The target was a Sigma-70 family RNA polymerase sigma factor, possibly a single domain of it.

Target sequence: MKVYDFTVPELNYFRTYCNFTDEERALFEYRAKNYPLEYCAELMNVSVSTAKRLSRKVNNKIIRVC

Starting nanobody, numbered sequentially along the chain: QVQLVESGGGLVQAGGSLRLSCVVSGSSSSILISGWYRQAPGKQRELVAAITSRGFTYYVDSVKGRFTISKDNAKKTVYLQMNSLKPEDTADYFCNLKIVEDDEDQVWGQGTQVTVSS

Structure prediction before any mutation:
């Protein structure tokens, strides 16, 4: 899922309704800036494997509210 | 491969109406959001209206009360009903789908021109 391809109104809808945890929100906001997942992991001080798991959770929450 | 074909554009007088259609062809994936975008000469493409698979809608402020997005899942078609058209609505209108796939694709149509004369 290319979070950076959503428009500001769509991103605001997700911010409101997805009920992100703090880590999920941090990843969502980095991905909206088009940061590669490996770079997101570095910024968040987590493993790439953890960032991939968080990314799947973020994607699933986005799908749930659509 | 998924393709989008827009139709229904044309020349219309201010105050008039048009209905745009976006027909989805090819293999069907789970659609998250269907949207209409527009691009006027010299401007960036902007989101005009969107509808989620569950039916939530969004409209940019300049078209609220005048435009209605809808879909017909049986016909695989997304519509934009445009009423009370203004010269400022003149633009190339594009259909877009955000879909759920392993490759996380979005799909664009080729556009249909709407020209509103005063």
């Amino acid at each position: 899922m290319k979070v950076y391809d959503f428009t500001v109104p769509e991103l605001n809808y997700f911010r409101t309704y997805c009920n992100f945890t703090d880590e999920e929100r941090a990843l969502f906001e980095y991905r909206a800036k088009n940061y590669p997942l490996e770079y997101c992991a570095e910024l968040m001080n987590v493993s790439v494997s953890t960032a991939k798991r968080l990314s799947r959770k973020v994607n699933n929450k986005i799908i749930r509210v659509c | 491969q998924v393709q989008l074909v827009e139709s229904g554009g044309g020349l219309v007088q201010a105050g008039g109406s048009l209905r745009l259609s976006c027909v989805v062809s090819g293999s069907s994936s789970s659609i998250l959001i269907s949207g209409w975008y527009r691009q006027a000469p010299g401007k960036q493409r902007e989101l005009v209206a969107a509808i989620t698979s569950r039916g939530f809608t969004y409209y940019v402020d300049s078209v609220k009360g005048r435009f209605t997005i809808s879909k017909d899942n049986a016909k695989k078609t997304v519509y934009l009903q445009m009423n009370s058209l203004k010269p400022e609505d003149t633009a190339d209108y594009f259909c877009n789908l955000k879909i759920v796939e392993d490759d996380e694709d979005q799909v664009w149509g080729q556009g249909t021109q709407v020209t509103v004369s005063s």

All structures and binding effects described here are computational predictions, not experimental measurements.

T52P+Y58L, both in CDR2, was predicted to destabilize the complex severely, leaving no reliable binding pose. In the starting design, T52 had hydrogen bonded to the backbone of target C66, and Y58 had rested against target P9. Proline lacks a hydroxyl and constrains the backbone, which could disturb the C66 contact, although this variant did not separate the two changes.

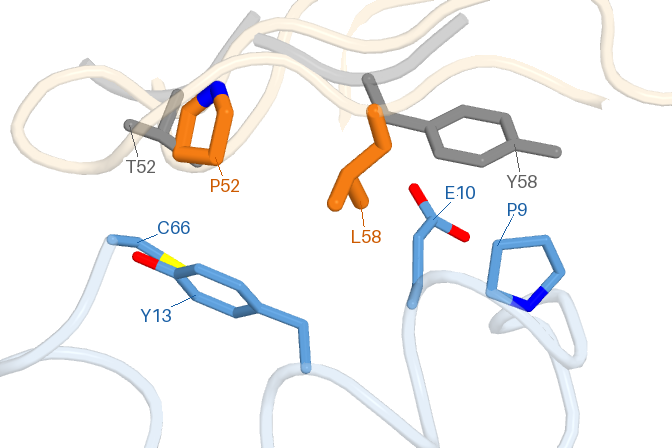
T52P+Y58L near target P9, E10, Y13 and C66, with old side chains in gray, new ones in orange and target residues in blue. These views use one predicted model apiece and draw its polar contacts as dashes; the text counts only contacts that most of the models share.

With S53R+Y58Q+V100L, predicted affinity was much lower and the binding mode was uncertain. The changes touched the hydrogen bond from S53 to the target C66 backbone, the contact of Y58 with target P9, and the fit of CDR3 residue V100 against target I63. Added bulk or a more polar position 58 could have been responsible.

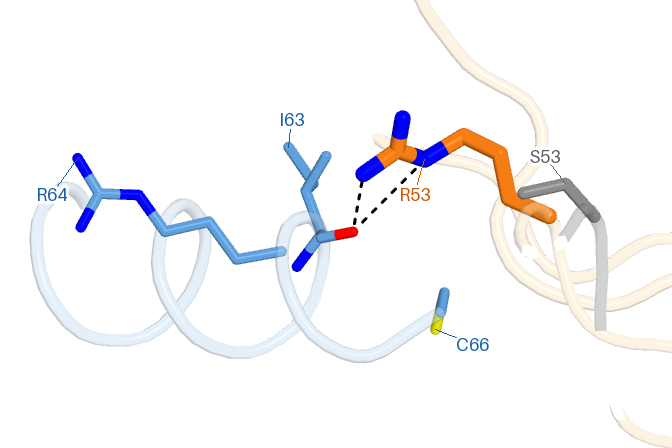
S53R beside target I63, R64 and C66.

Y58T+E104Q was a poorer predicted binder than the starting design. The short T58 only grazed target P9. In CDR3, Q104 reached target M1 and F6, where E104 had made no lasting contact, but this gain apparently did not offset the reduced packing at position 58.

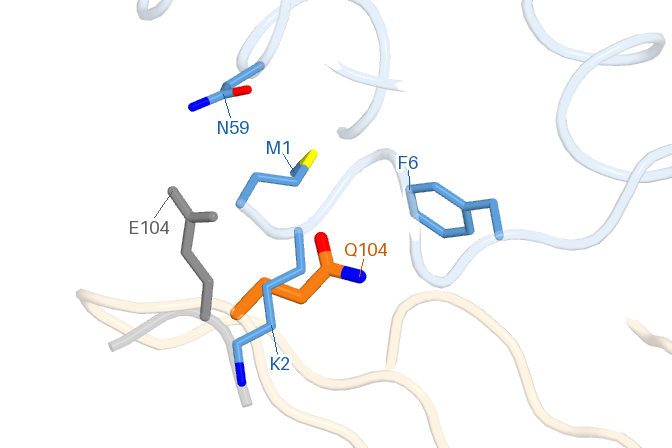
E104Q with target M1, K2, F6 and N59.

The modelled interface deteriorated sharply with S53L+Q106R, and no dependable pose emerged. Leucine removed the hydroxyl of S53 near target C66, while arginine replaced a CDR3 glutamine that had hydrogen bonded to target D5. Arginine can pair with aspartate, but any such benefit was not evident in this combination.

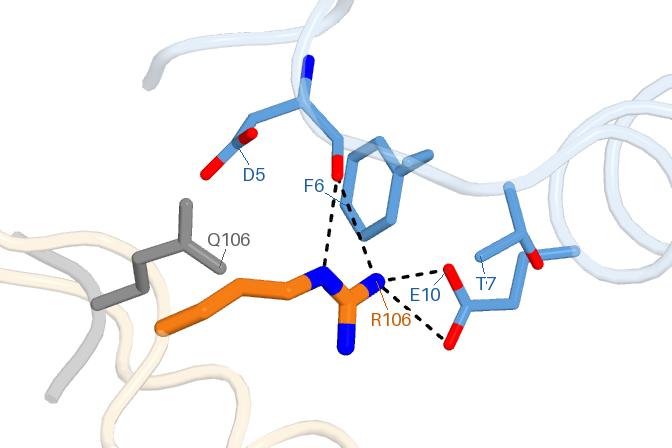
Q106R with target D5, F6, T7 and E10.

Y58V+K98N was also a far poorer predicted binder and could not be placed reliably. K98, in CDR3, had lain against target F6 and formed a salt bridge with target E10. Asparagine is short and neutral, so it could not preserve that charge pair, and valine offered less reach toward target P9.

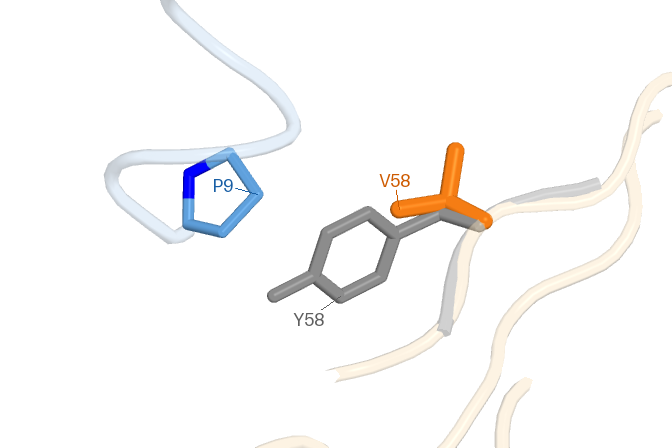
Y58V beside target P9, overlaid on the earlier design's pose.

Predicted affinity fell steeply with I33R+T52E+E104G, which had no well-defined pose. I33, in CDR1, had touched target F6, E10 and C66, and T52 had bonded to the C66 backbone. Placing charges at these closely fitted sites was a likelier cause than losing the side chain of E104, which had no persistent partner.

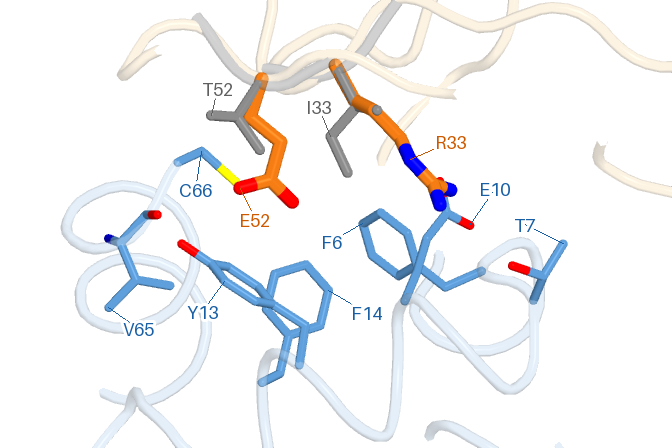
I33R+T52E near target F6, E10, Y13 and C66, overlaid on the earlier design's pose.

R54M alone was predicted to destabilize the complex greatly, and the pose became uncertain. R54, in CDR2, had hydrogen bonded to the backbone of target R64 and made both backbone and packing contacts with target C66. Methionine is long but uncharged, which suggested that this site at the end of the target chain favored a positive, polar tip.

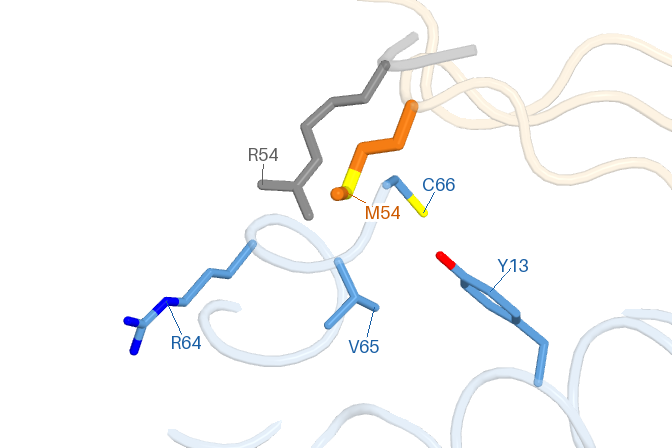
R54M with target Y13, R64, V65 and C66.

E104D+Q106A gave a much poorer predicted binder without a reliable pose. Alanine could not reproduce the hydrogen bond from Q106 to target D5. Since position 104 kept its charge and had no stable contact to lose, Q106A was the more plausible cause.

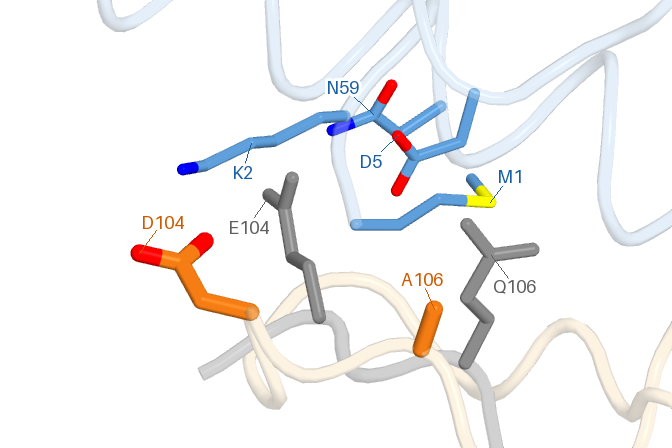
E104D+Q106A with target M1, K2, D5 and N59.

Y58L on its own raised predicted affinity and became the best design so far. Whereas tyrosine had contacted target P9, leucine settled against target E10 and Y13. Its branched, nonpolar side chain probably fitted this helix face better, with more reach than valine or threonine. The result also implicated T52P in the earlier loss with T52P+Y58L.

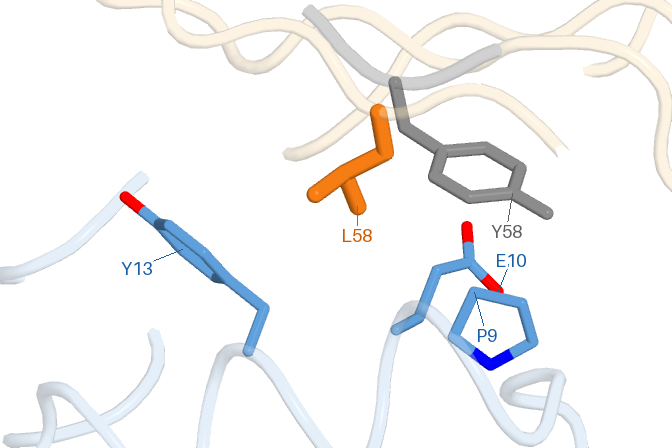
Y58L with target P9, E10 and Y13.

Added to the Y58L design, F56P+K98N+D103Y made the modelled interface far worse and left the pose unresolved. Proline replaced the CDR2 ring that had leaned on target Y13. Asparagine again removed the lysine that paired with target E10, which here had also touched target D5 and F6. D103 had no regular partner, so the other changes offered the readier explanation.

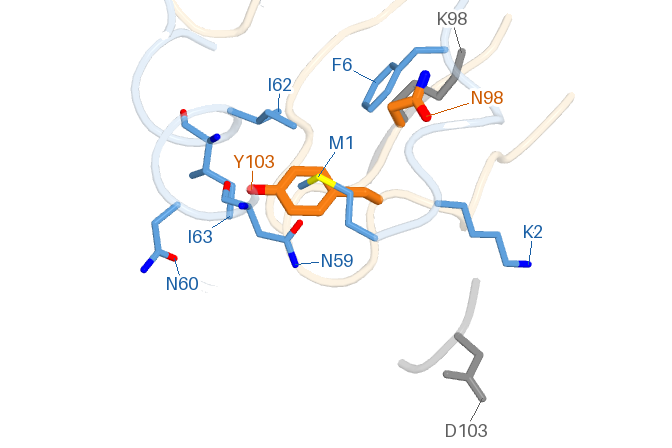
K98N+D103Y near target M1, K2, F6, N59 and I63, overlaid on the earlier design's pose.

L32D+I33V+S53G was predicted to destabilize the complex strongly, with no trustworthy pose. L32, in CDR1, had covered target I63 and C66, a nonpolar patch poorly suited to aspartate. Valine also shortened the side chain facing target F6, E10 and C66, and glycine may have loosened the backbone bond from position 53 to C66.

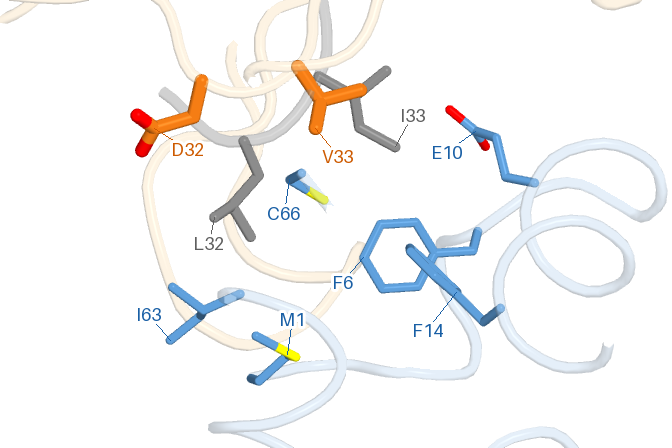
L32D+I33V near target F6, E10, I63 and C66, overlaid on the earlier design's pose.

Predicted affinity was far lower for L58K+D105K, whose binding mode was undetermined. A charge replaced the leucine lying against target E10 and Y13. In CDR3, D105 had contacted target M1 and K2 and hydrogen bonded to the K2 backbone, so a lysine there may have been repelled by the target's own lysine.

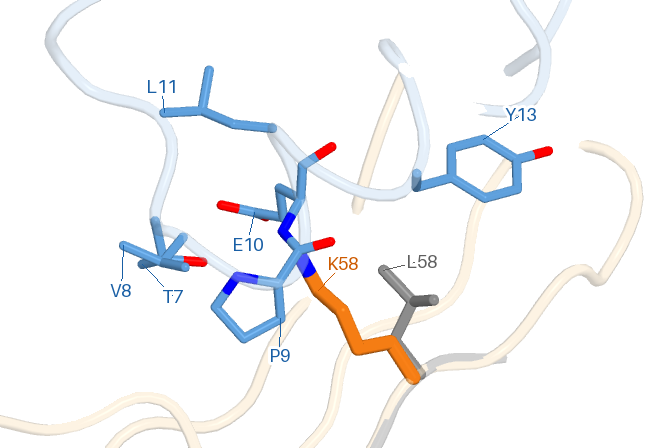
L58K near target P9, E10 and Y13, overlaid on the earlier design's pose.

L58T+D105P likewise yielded a much poorer predicted binder that lacked a settled pose. Threonine offered less nonpolar surface to target E10 and Y13. Proline, with neither a polar side chain nor a backbone NH, was unlikely to maintain the hydrogen bond to target K2.

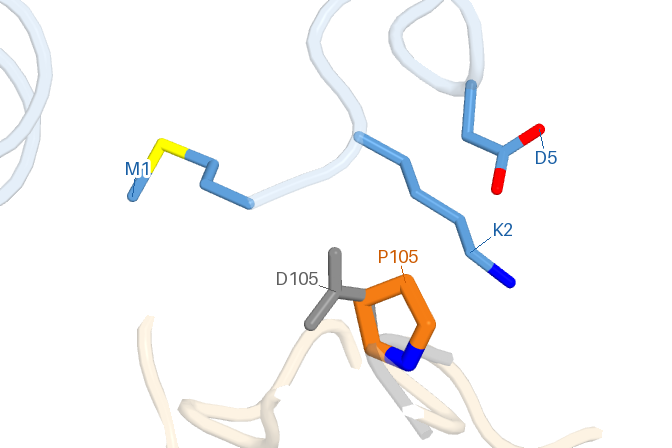
D105P near target M1, K2 and D5, overlaid on the earlier design's pose.

With S53Q+F56K+D105Q the modelled interface improved, and all three changes were carried forward alongside Y58L. Q53 kept the backbone bond to target C66, and K56 took over the contact with target Y13. Q105 still bonded to the target K2 backbone but no longer touched M1, while binder T52 lost a contact with target Y13. These contacts did not explain the gain. Removing a negative charge near target D5 may have helped, but no change was tested alone.

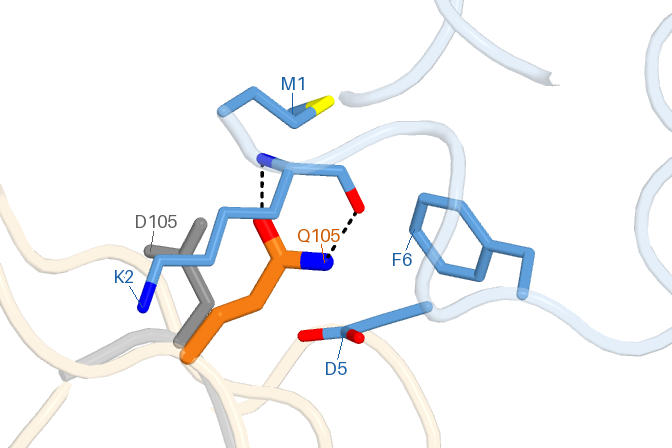
D105Q with target M1, K2, D5 and F6.

T52F+Q53S+Q105T had lower predicted affinity than the best design so far and was not retained. F52 spread across target Y13, F14 and C66 but lost threonine's hydrogen bond to the C66 backbone. S53 added a bond to that backbone, and T105 touched target M1 while exchanging the bond to target K2 for one to D5. The new contacts apparently did not compensate for the polar ones given up.

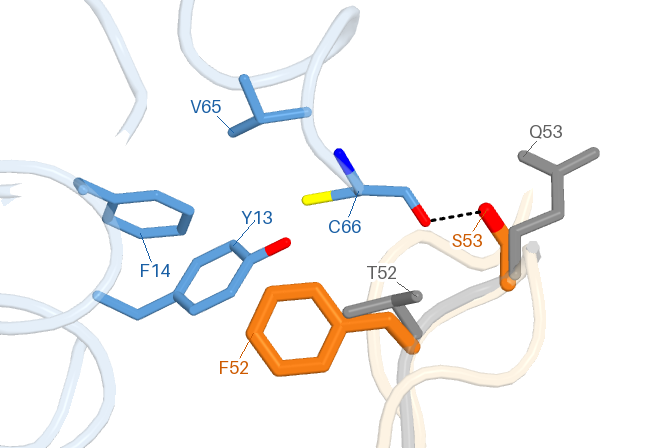
T52F+Q53S with target Y13, F14, V65 and C66.

R54K+I99F was predicted to stabilize the complex and was adopted. K54 retained the positive charge and both the backbone bond and packing with target C66, consistent with the charge preference suggested by R54M. F99, in CDR3, only brushed target M1, where I99 had made no sustained contact. Elsewhere, binder L32 gained contact with target M1 and F6, and binder V100 formed a backbone bond with M1, while I33 lost target F6 and Q105 lost its bond to target K2. The benefit may have come from loop repositioning, but it could not be assigned to either change.

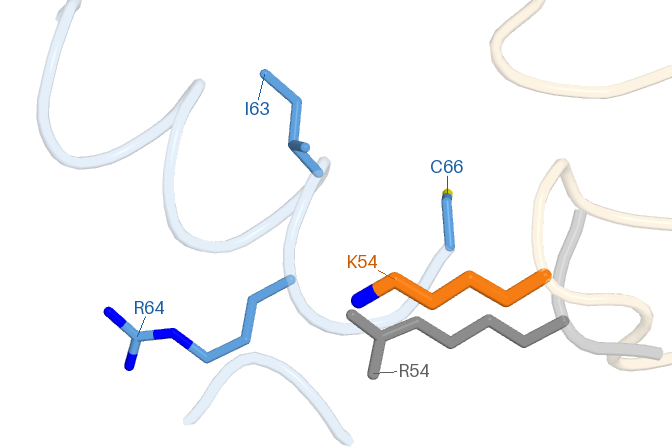
R54K with target I63, R64 and C66.

The best design overall carried S53Q+R54K+F56K+Y58L+I99F+D105Q. It was a far better predicted binder than the starting nanobody, and its interface was modelled with confidence.

Final sequence: QVQLVESGGGLVQAGGSLRLSCVVSGSSSSILISGWYRQAPGKQRELVAAITQKGKTLYVDSVKGRFTISKDNAKKTVYLQMNSLKPEDTADYFCNLKFVEDDEQQVWGQGTQVTVSS

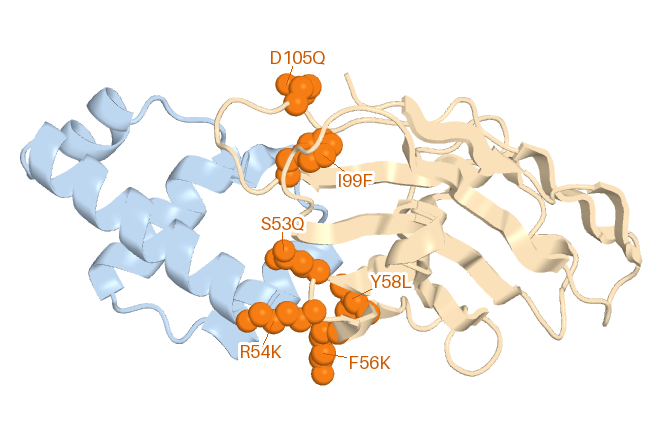
The whole final complex, with the target in pale blue, the binder in pale orange and side chains differing from the start as orange spheres.

The predictions favored a binder that held both ends of the target chain and the helix face around E10. At target C66, they favored a small hydrogen-bonding side chain at binder position 52, backbone bonds from positions 53 and 54, and a positive side chain at 54. Nonpolar L32 and V100 covered target I63, with L32 also reaching M1, F6 and C66. Along target T7 to Y13, framework residues Y37 and L47 supplied packing, leucine was preferred to tyrosine at 58, and lysine could serve at 56. In CDR3, K98 paired with target E10, Q106 bonded to target D5, and Q105 lay against target K2. Binder residues V100, E101 and D102 secured the target M1 backbone, with D102 also bonding to target K2 and N59.

The predictions disfavored methionine at 54 and, by inference, proline at 52. Less certainly, because they were tested only in combination, they argued against charges at 32 and 33, large side chains at 52, short or polar residues at 58, lysine or proline at 105, and replacement of K98 or Q106.